The target was an HNH domain-containing protein from unclassified Chloroflexota.

Target sequence, possibly a single domain: MLQWRVLEYLDAHPCVDCGMDDSVVLDFDHRGEKTAAVSTLVRQARTWSEVTAEIKKCEVRCANCHARRTAKEIRAYRVRLATMCA

Starting nanobody, numbered sequentially like the target: QVQLQESGGGLVQAGGSLRLSCAASGRSLSDFVMGWFRQAPGKEREFVAAILRSGRYSYDADSVKGRFAISRDNAKNTVYLQMNSLKPEDTAVYYCAAREERYSDPTEENFDYWGQGTQVTVSS

Modelled complex:
Amino acid sequence: MLQWRVLEYLDAHPCVDCGMDDSVVLDFDHRGEKTAAVSTLVRQARTWSEVTAEIKKCEVRCANCHARRTAKEIRAYRVRLATMCA
Amino acid sequence: QVQLQESGGGLVQAGGSLRLSCAASGRSLSDFVMGWFRQAPGKEREFVAAILRSGRYSYDADSVKGRFAISRDNAKNTVYLQMNSLKPEDTAVYYCAAREERYSDPTEENFDYWGQGTQVTVSS
């Protein structure tokens, strides 16, 4: 039943960037120190308390917005490294 | 405060179909996770199906999986249970139930508001 509870959370929390509300395409995008993917904790049948503790480190984003943010972070990192070497 | 009223029950032959409706008044169903439960004579009330607030995700008991489908129409403030391939063991009083968001399993004790029930009888 952990998956049902996670779906209830996602059903109430659309993508923070674009408002996409289809839970099938929503991801937990970690904004804090990651212990594990939420999906991993659910698959391992952890407690709801452990799952919610990890969810609190996240913002909900659709797969597209999550991928775009990740790409921007990688691009910013590369620029910072290049500047340091110059 | 929400009031729930079931309808659509009746007598049907095995293999037949029925659609139950649950109309809500007092509050919008969009605030609620909705469920259907049933109780046969001499048995405890058992879970049948539940659906999340948006209507996108539902969960069915194994005993009805593939035969029953819960759905909701928040604009009409109504939840439905489509029952197909009915069997005599589906004979029961069917109850509509509601709870607010609280990230809980869809078990009887987690639902706060209940309808009065509608009888479904499946003859062999």

All structures and binding changes here were predicted by computation, not observed in experiments.

The first variant combined Ala50Ser, Leu52Phe and Arg99Ser, and was predicted to impair binding severely. In the starting design, our initial reference, Ala50 and Leu52 rested against the target's Trp4, while Arg99 formed a salt bridge with its Glu8. The variant could not be placed reliably, and no single substitution could be blamed.

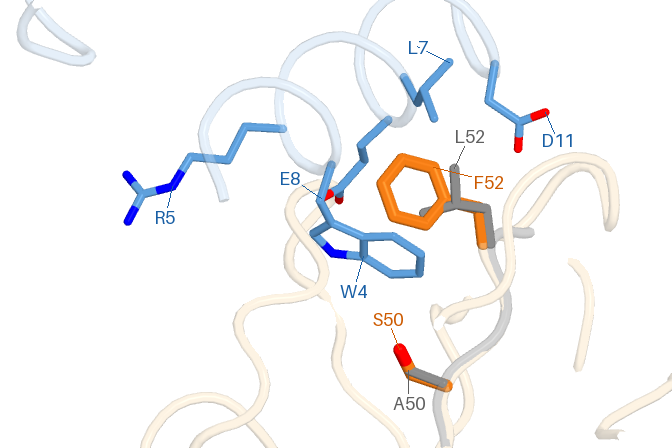
Leu52Phe and Ala50Ser are overlaid on the earlier pose near Trp4, Leu7, Glu8 and Asp11, with old side chains gray, new ones orange and target residues blue. The close-ups each come from a single predicted structure, whose polar contacts are dashed; some don't hold up in repeat predictions, and the text doesn't count them.

Tyr57Arg with Ser58Gln was expected to hurt badly. The binder's Tyr57 had lain against the target's Leu7, Ser23 and Val24 and hydrogen-bonded to the Asp22–Val24 loop, whereas Ser58 only grazed Trp4. No dependable pose emerged to show what the replacements did.

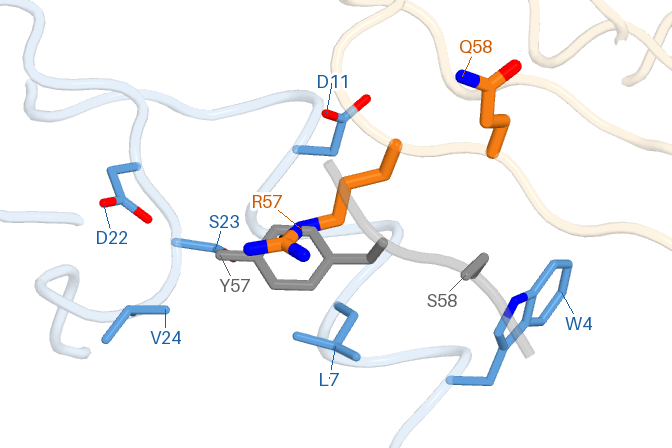
Tyr57Arg and Ser58Gln are shown with the target's Trp4, Leu7 and Asp22–Val24.

With Tyr57Ile alone, the modelled interface deteriorated sharply, and the pose was again uncertain. Isoleucine is hydrophobic, but its side chain cannot form hydrogen bonds, which suggested that this partly polar patch of the target needed more than nonpolar contact.

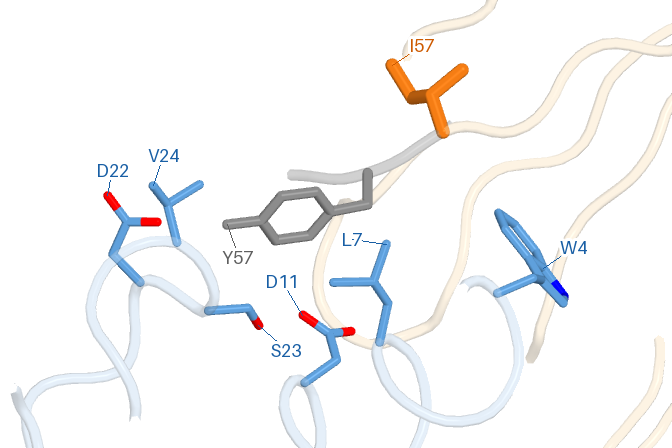
Tyr57Ile is overlaid on the earlier pose near the target's Leu7 and Asp22–Val24.

Arg99Phe was predicted to impair binding greatly. It removed the salt bridge to the target's Glu8 and put an aromatic ring in its place. Without a trustworthy pose, the lost charge and the added ring were both possible causes.

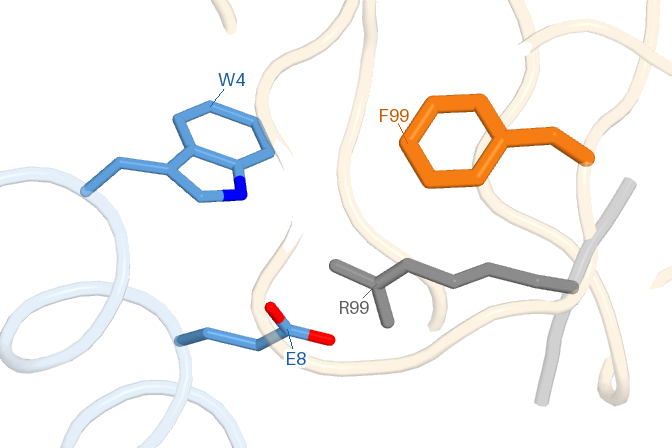
Arg99Phe is shown with the target's Trp4 and Glu8.

Ile51Phe, Ser54Asp and Tyr57His together were expected to hurt considerably, and gave no convincing complex. The binder's Ile51 had only brushed the target's Trp4, but Ser54 had hydrogen-bonded to its Asp11. An aspartate there might have been repelled, although Tyr57's loop contacts were also at stake.

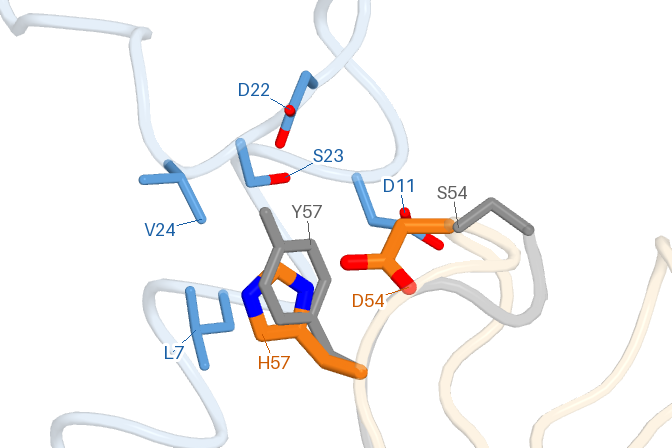
Tyr57His and Ser54Asp are overlaid on the earlier pose near the target's Leu7, Asp11 and Ser23.

Under Ser54His and Tyr103Gln, the modelled interface deteriorated markedly. This pair altered both the serine that bonded to the target's Asp11 and the ring that lay across its Glu8, Tyr9 and Trp48. Either loss could have mattered, but the pose was too uncertain to tell.

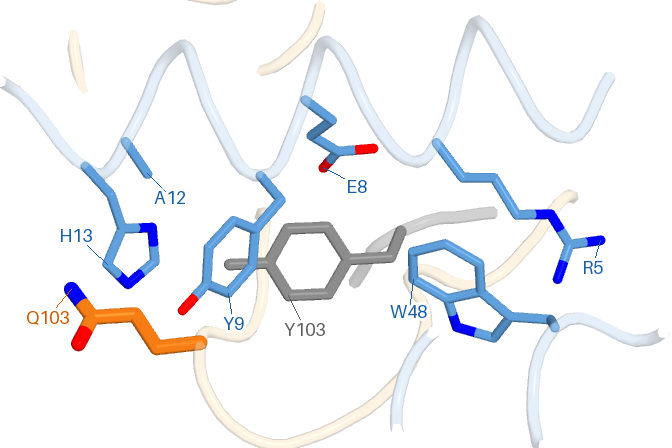
Tyr103Gln is overlaid on the earlier pose near the target's Glu8, Tyr9 and Trp48.

Tyr57Asn with Tyr59Arg was predicted to improve binding, and became the reference. Asn57 touched less of the target's loop than tyrosine had, but stayed against Leu7 and hydrogen-bonded to Asp11 and Ser23. Arg59 retained contact with the target's Trp4 while giving up Met1. A compact amide plausibly suited the polar groups around position 57, though the substitutions shared the credit.

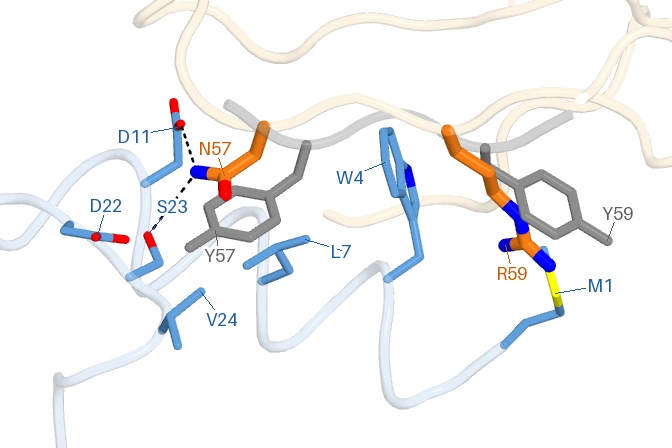
Tyr57Asn and Tyr59Arg are shown with the target's Met1, Trp4, Leu7, Asp11 and Ser23.

Arg99Pro plus Tyr103Gln was expected to hurt substantially, leaving no reliable pose. The first substitution removed the salt bridge to the target's Glu8 and may have constrained the binder's CDR3 backbone. The second removed the ring lying against the target's Tyr9 and Trp48.

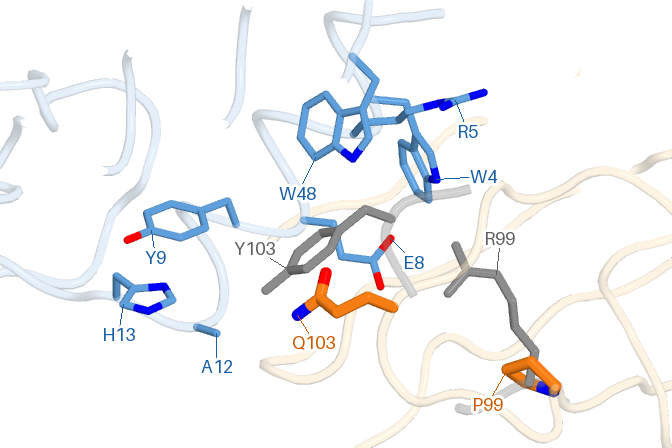
Tyr103Gln and Arg99Pro are overlaid on the earlier pose near the target's Glu8, Tyr9 and Trp48.

Val33Gly was predicted to impair binding. The valine had made only glancing contact with the target's Glu8, and glycine made no lasting contact. The binder's Ser104 also lost its backbone hydrogen bond to the target's Trp4. Perhaps valine supported the neighbouring loops, since its own contact explained little.

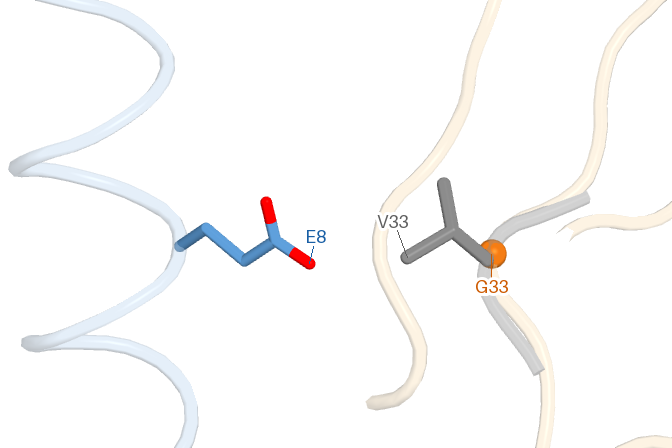
Val33Gly is shown with the target's Glu8.

With Glu101Lys, the modelled interface improved, and this variant became the reference. Glu101 had pressed a negative charge against the target's Glu8, whereas lysine hardly reached it, so relief of repulsion was the likely benefit. Elsewhere, the binder's Arg53 gained a salt bridge to Glu8, and Tyr103 gained contact with the target's Arg5. The improvement came despite lost backbone hydrogen bonds from the binder's Arg53, Arg102 and Ser104.

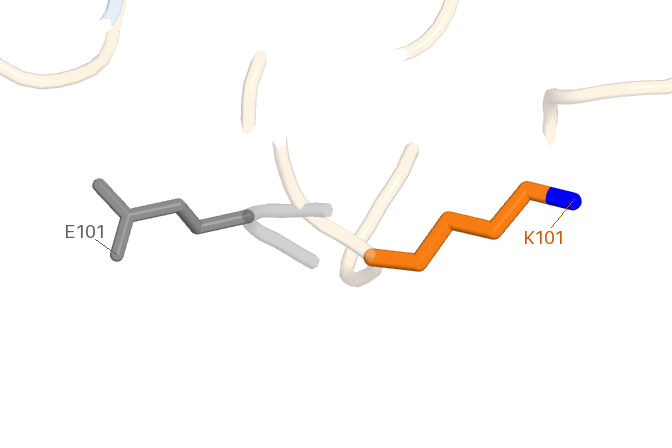
Glu101Lys is shown with the old binder overlaid on the new pose and no target residue near enough to draw.

Phe32Tyr, Arg59Lys and Arg99Gln were together expected to help, and all were carried into the new reference. Neither residue at position 32 consistently touched the target, and Lys59 lay against its Trp4 as arginine had. Gln99 gave up the salt bridge to the target's Glu8, so that bridge was dispensable here, perhaps because the binder's Arg53 now paired with Glu8. These contacts did not explain the gain.

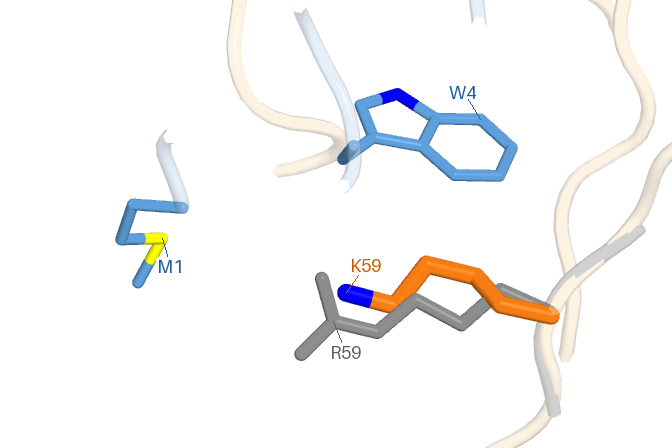
Arg59Lys is shown with the target's Met1 and Trp4.

Asp105Val was predicted to leave binding essentially unchanged, and was not kept. Aspartate had touched the target's Met1 and formed a salt bridge with its Arg5, while valine nestled against both. Nonpolar contact apparently made up for the charge pair.

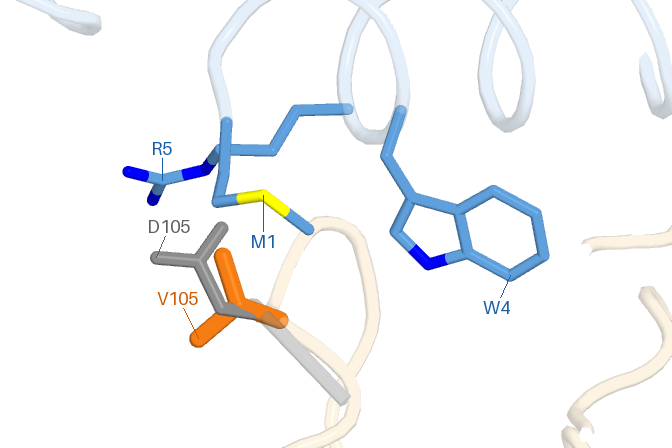
Asp105Val is shown with the target's Met1, Trp4 and Arg5.

With Leu52Asp, the modelled interface deteriorated drastically, and no credible pose remained. Leucine had sat against the target's helix, touching Trp4, Leu7, Glu8 and Asp11. Aspartate probably sacrificed that hydrophobic fit while bringing negative charge close to the acidic residues.

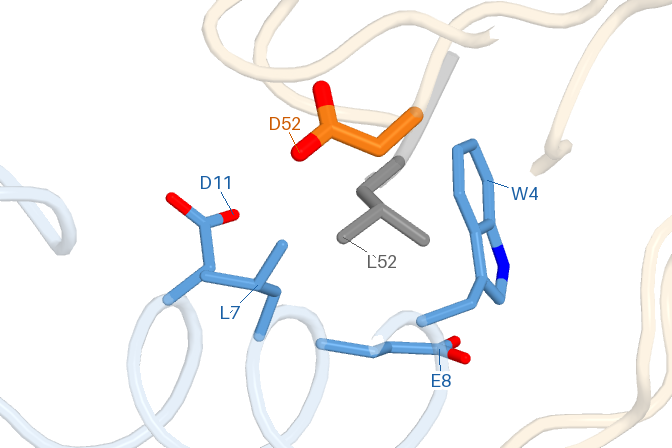
Leu52Asp is shown with the target's Trp4, Leu7, Glu8 and Asp11.

Asn57Tyr, restoring the original residue, was expected to hurt. Tyrosine touched the target's Leu7, Asp11 and Ser23 and hydrogen-bonded to Asp21 and Ser23, while the binder's Arg53 and Arg56 gained interactions with Asp11. But asparagine's own hydrogen bond to Asp11 disappeared, and that bond, or the compact fit, may have mattered more than the added contacts.

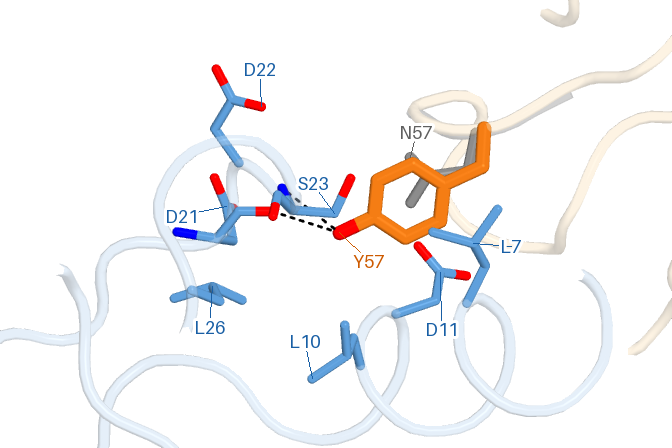
Asn57Tyr is shown with the target's Leu7, Asp11, Asp21 and Ser23.

Combining Asn57Tyr, Gln99Leu and Tyr103Phe was predicted to impair binding heavily. Position 57 again lost its hydrogen bond to the target's Asp11. Leu99, like glutamine, made no persistent contact, and Phe103 preserved tyrosine's contacts. The drop exceeded that for Asn57Tyr alone, implicating the leucine, the missing hydroxyl or the combination, but the contacts did not reveal why.

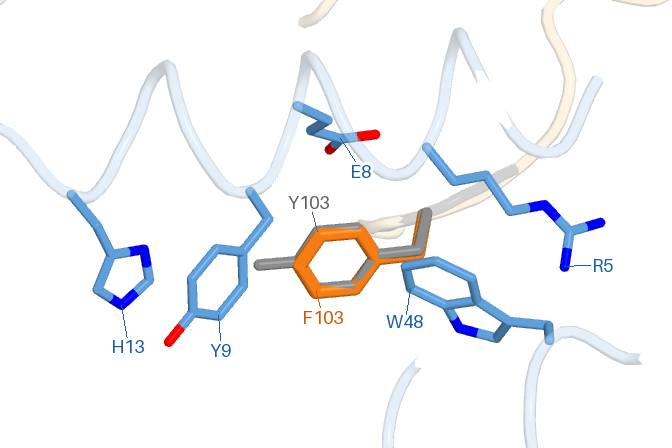
Tyr103Phe is shown with the target's Arg5, Glu8, Tyr9 and Trp48.

The modelled interface deteriorated with Tyr103Trp. Tryptophan kept the backbone hydrogen bonds to the target's Arg5 and Glu8 and still lay against Glu8, Tyr9 and Trp48, but no longer packed against Arg5. The larger ring seemed to fit less well.

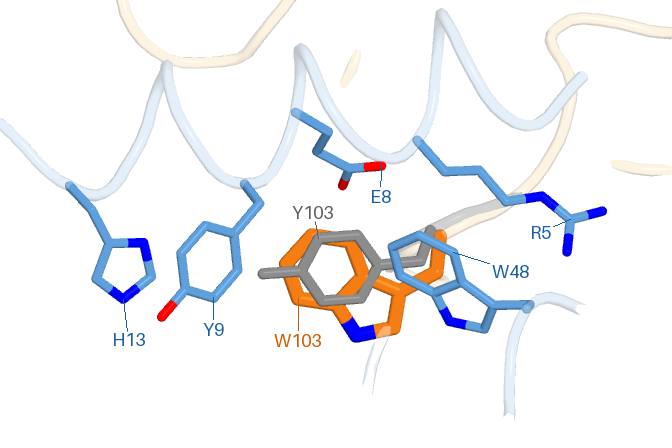
Tyr103Trp is shown with the target's Arg5, Glu8, Tyr9 and Trp48.

Asn57Tyr with Lys59Tyr, restoring both original tyrosines, was expected to hurt. Tyr59 regained contact with the target's Met1, and the binder's Arg56 gained a salt bridge to Asp11. Tyr57, however, lost the Leu7 contact and the hydrogen bond to Asp11. The outcome resembled that of Asn57Tyr alone, so there was no clear case against Tyr59 itself.

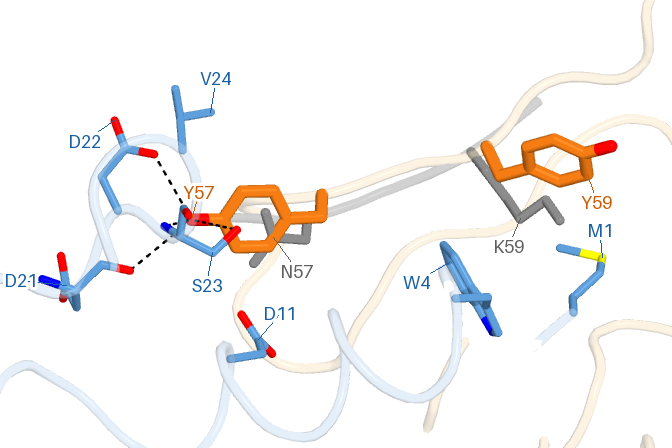
Asn57Tyr and Lys59Tyr are shown with the target's Met1, Trp4, Asp11 and Ser23.

The best design therefore carried Phe32Tyr, Tyr57Asn, Tyr59Lys, Arg99Gln and Glu101Lys. It was predicted to bind far better than the starting nanobody, with a confidently modelled interface.

Final sequence: QVQLQESGGGLVQAGGSLRLSCAASGRSLSDYVMGWFRQAPGKEREFVAAILRSGRNSKDADSVKGRFAISRDNAKNTVYLQMNSLKPEDTAVYYCAAQEKRYSDPTEENFDYWGQGTQVTVSS

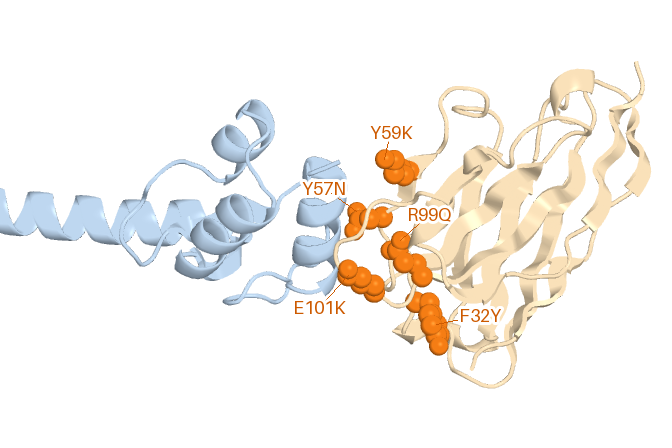
The final complex is shown with the target pale blue, the binder pale orange and the substituted side chains as orange spheres.

So what did this target want? The predictions favored hydrophobic leucine at binder position 52 against the target's Trp4 and Leu7, with Ala50, Lys59 and Pro106 also around Trp4. At 103 they favored tyrosine, spanning the target's Arg5, Glu8, Tyr9 and Trp48. At 57 they favored compact, polar asparagine, bonding to the target's Asp11 and Ser23. The binder's Arg53, Ser54 and Arg56 met the target's acidic Glu8, Asp11 and Asp21 with positive charges and hydrogen bonds, while position 105 accepted either aspartate or valine.

The predictions argued against acidic residues at binder positions 52 and 101, both near the target's Glu8, and against glycine at 33, isoleucine at 57, phenylalanine at 99 and tryptophan at 103. They also cautioned against simply adding contacts, since tyrosine at 57 touched more of the target than asparagine and still fared worse.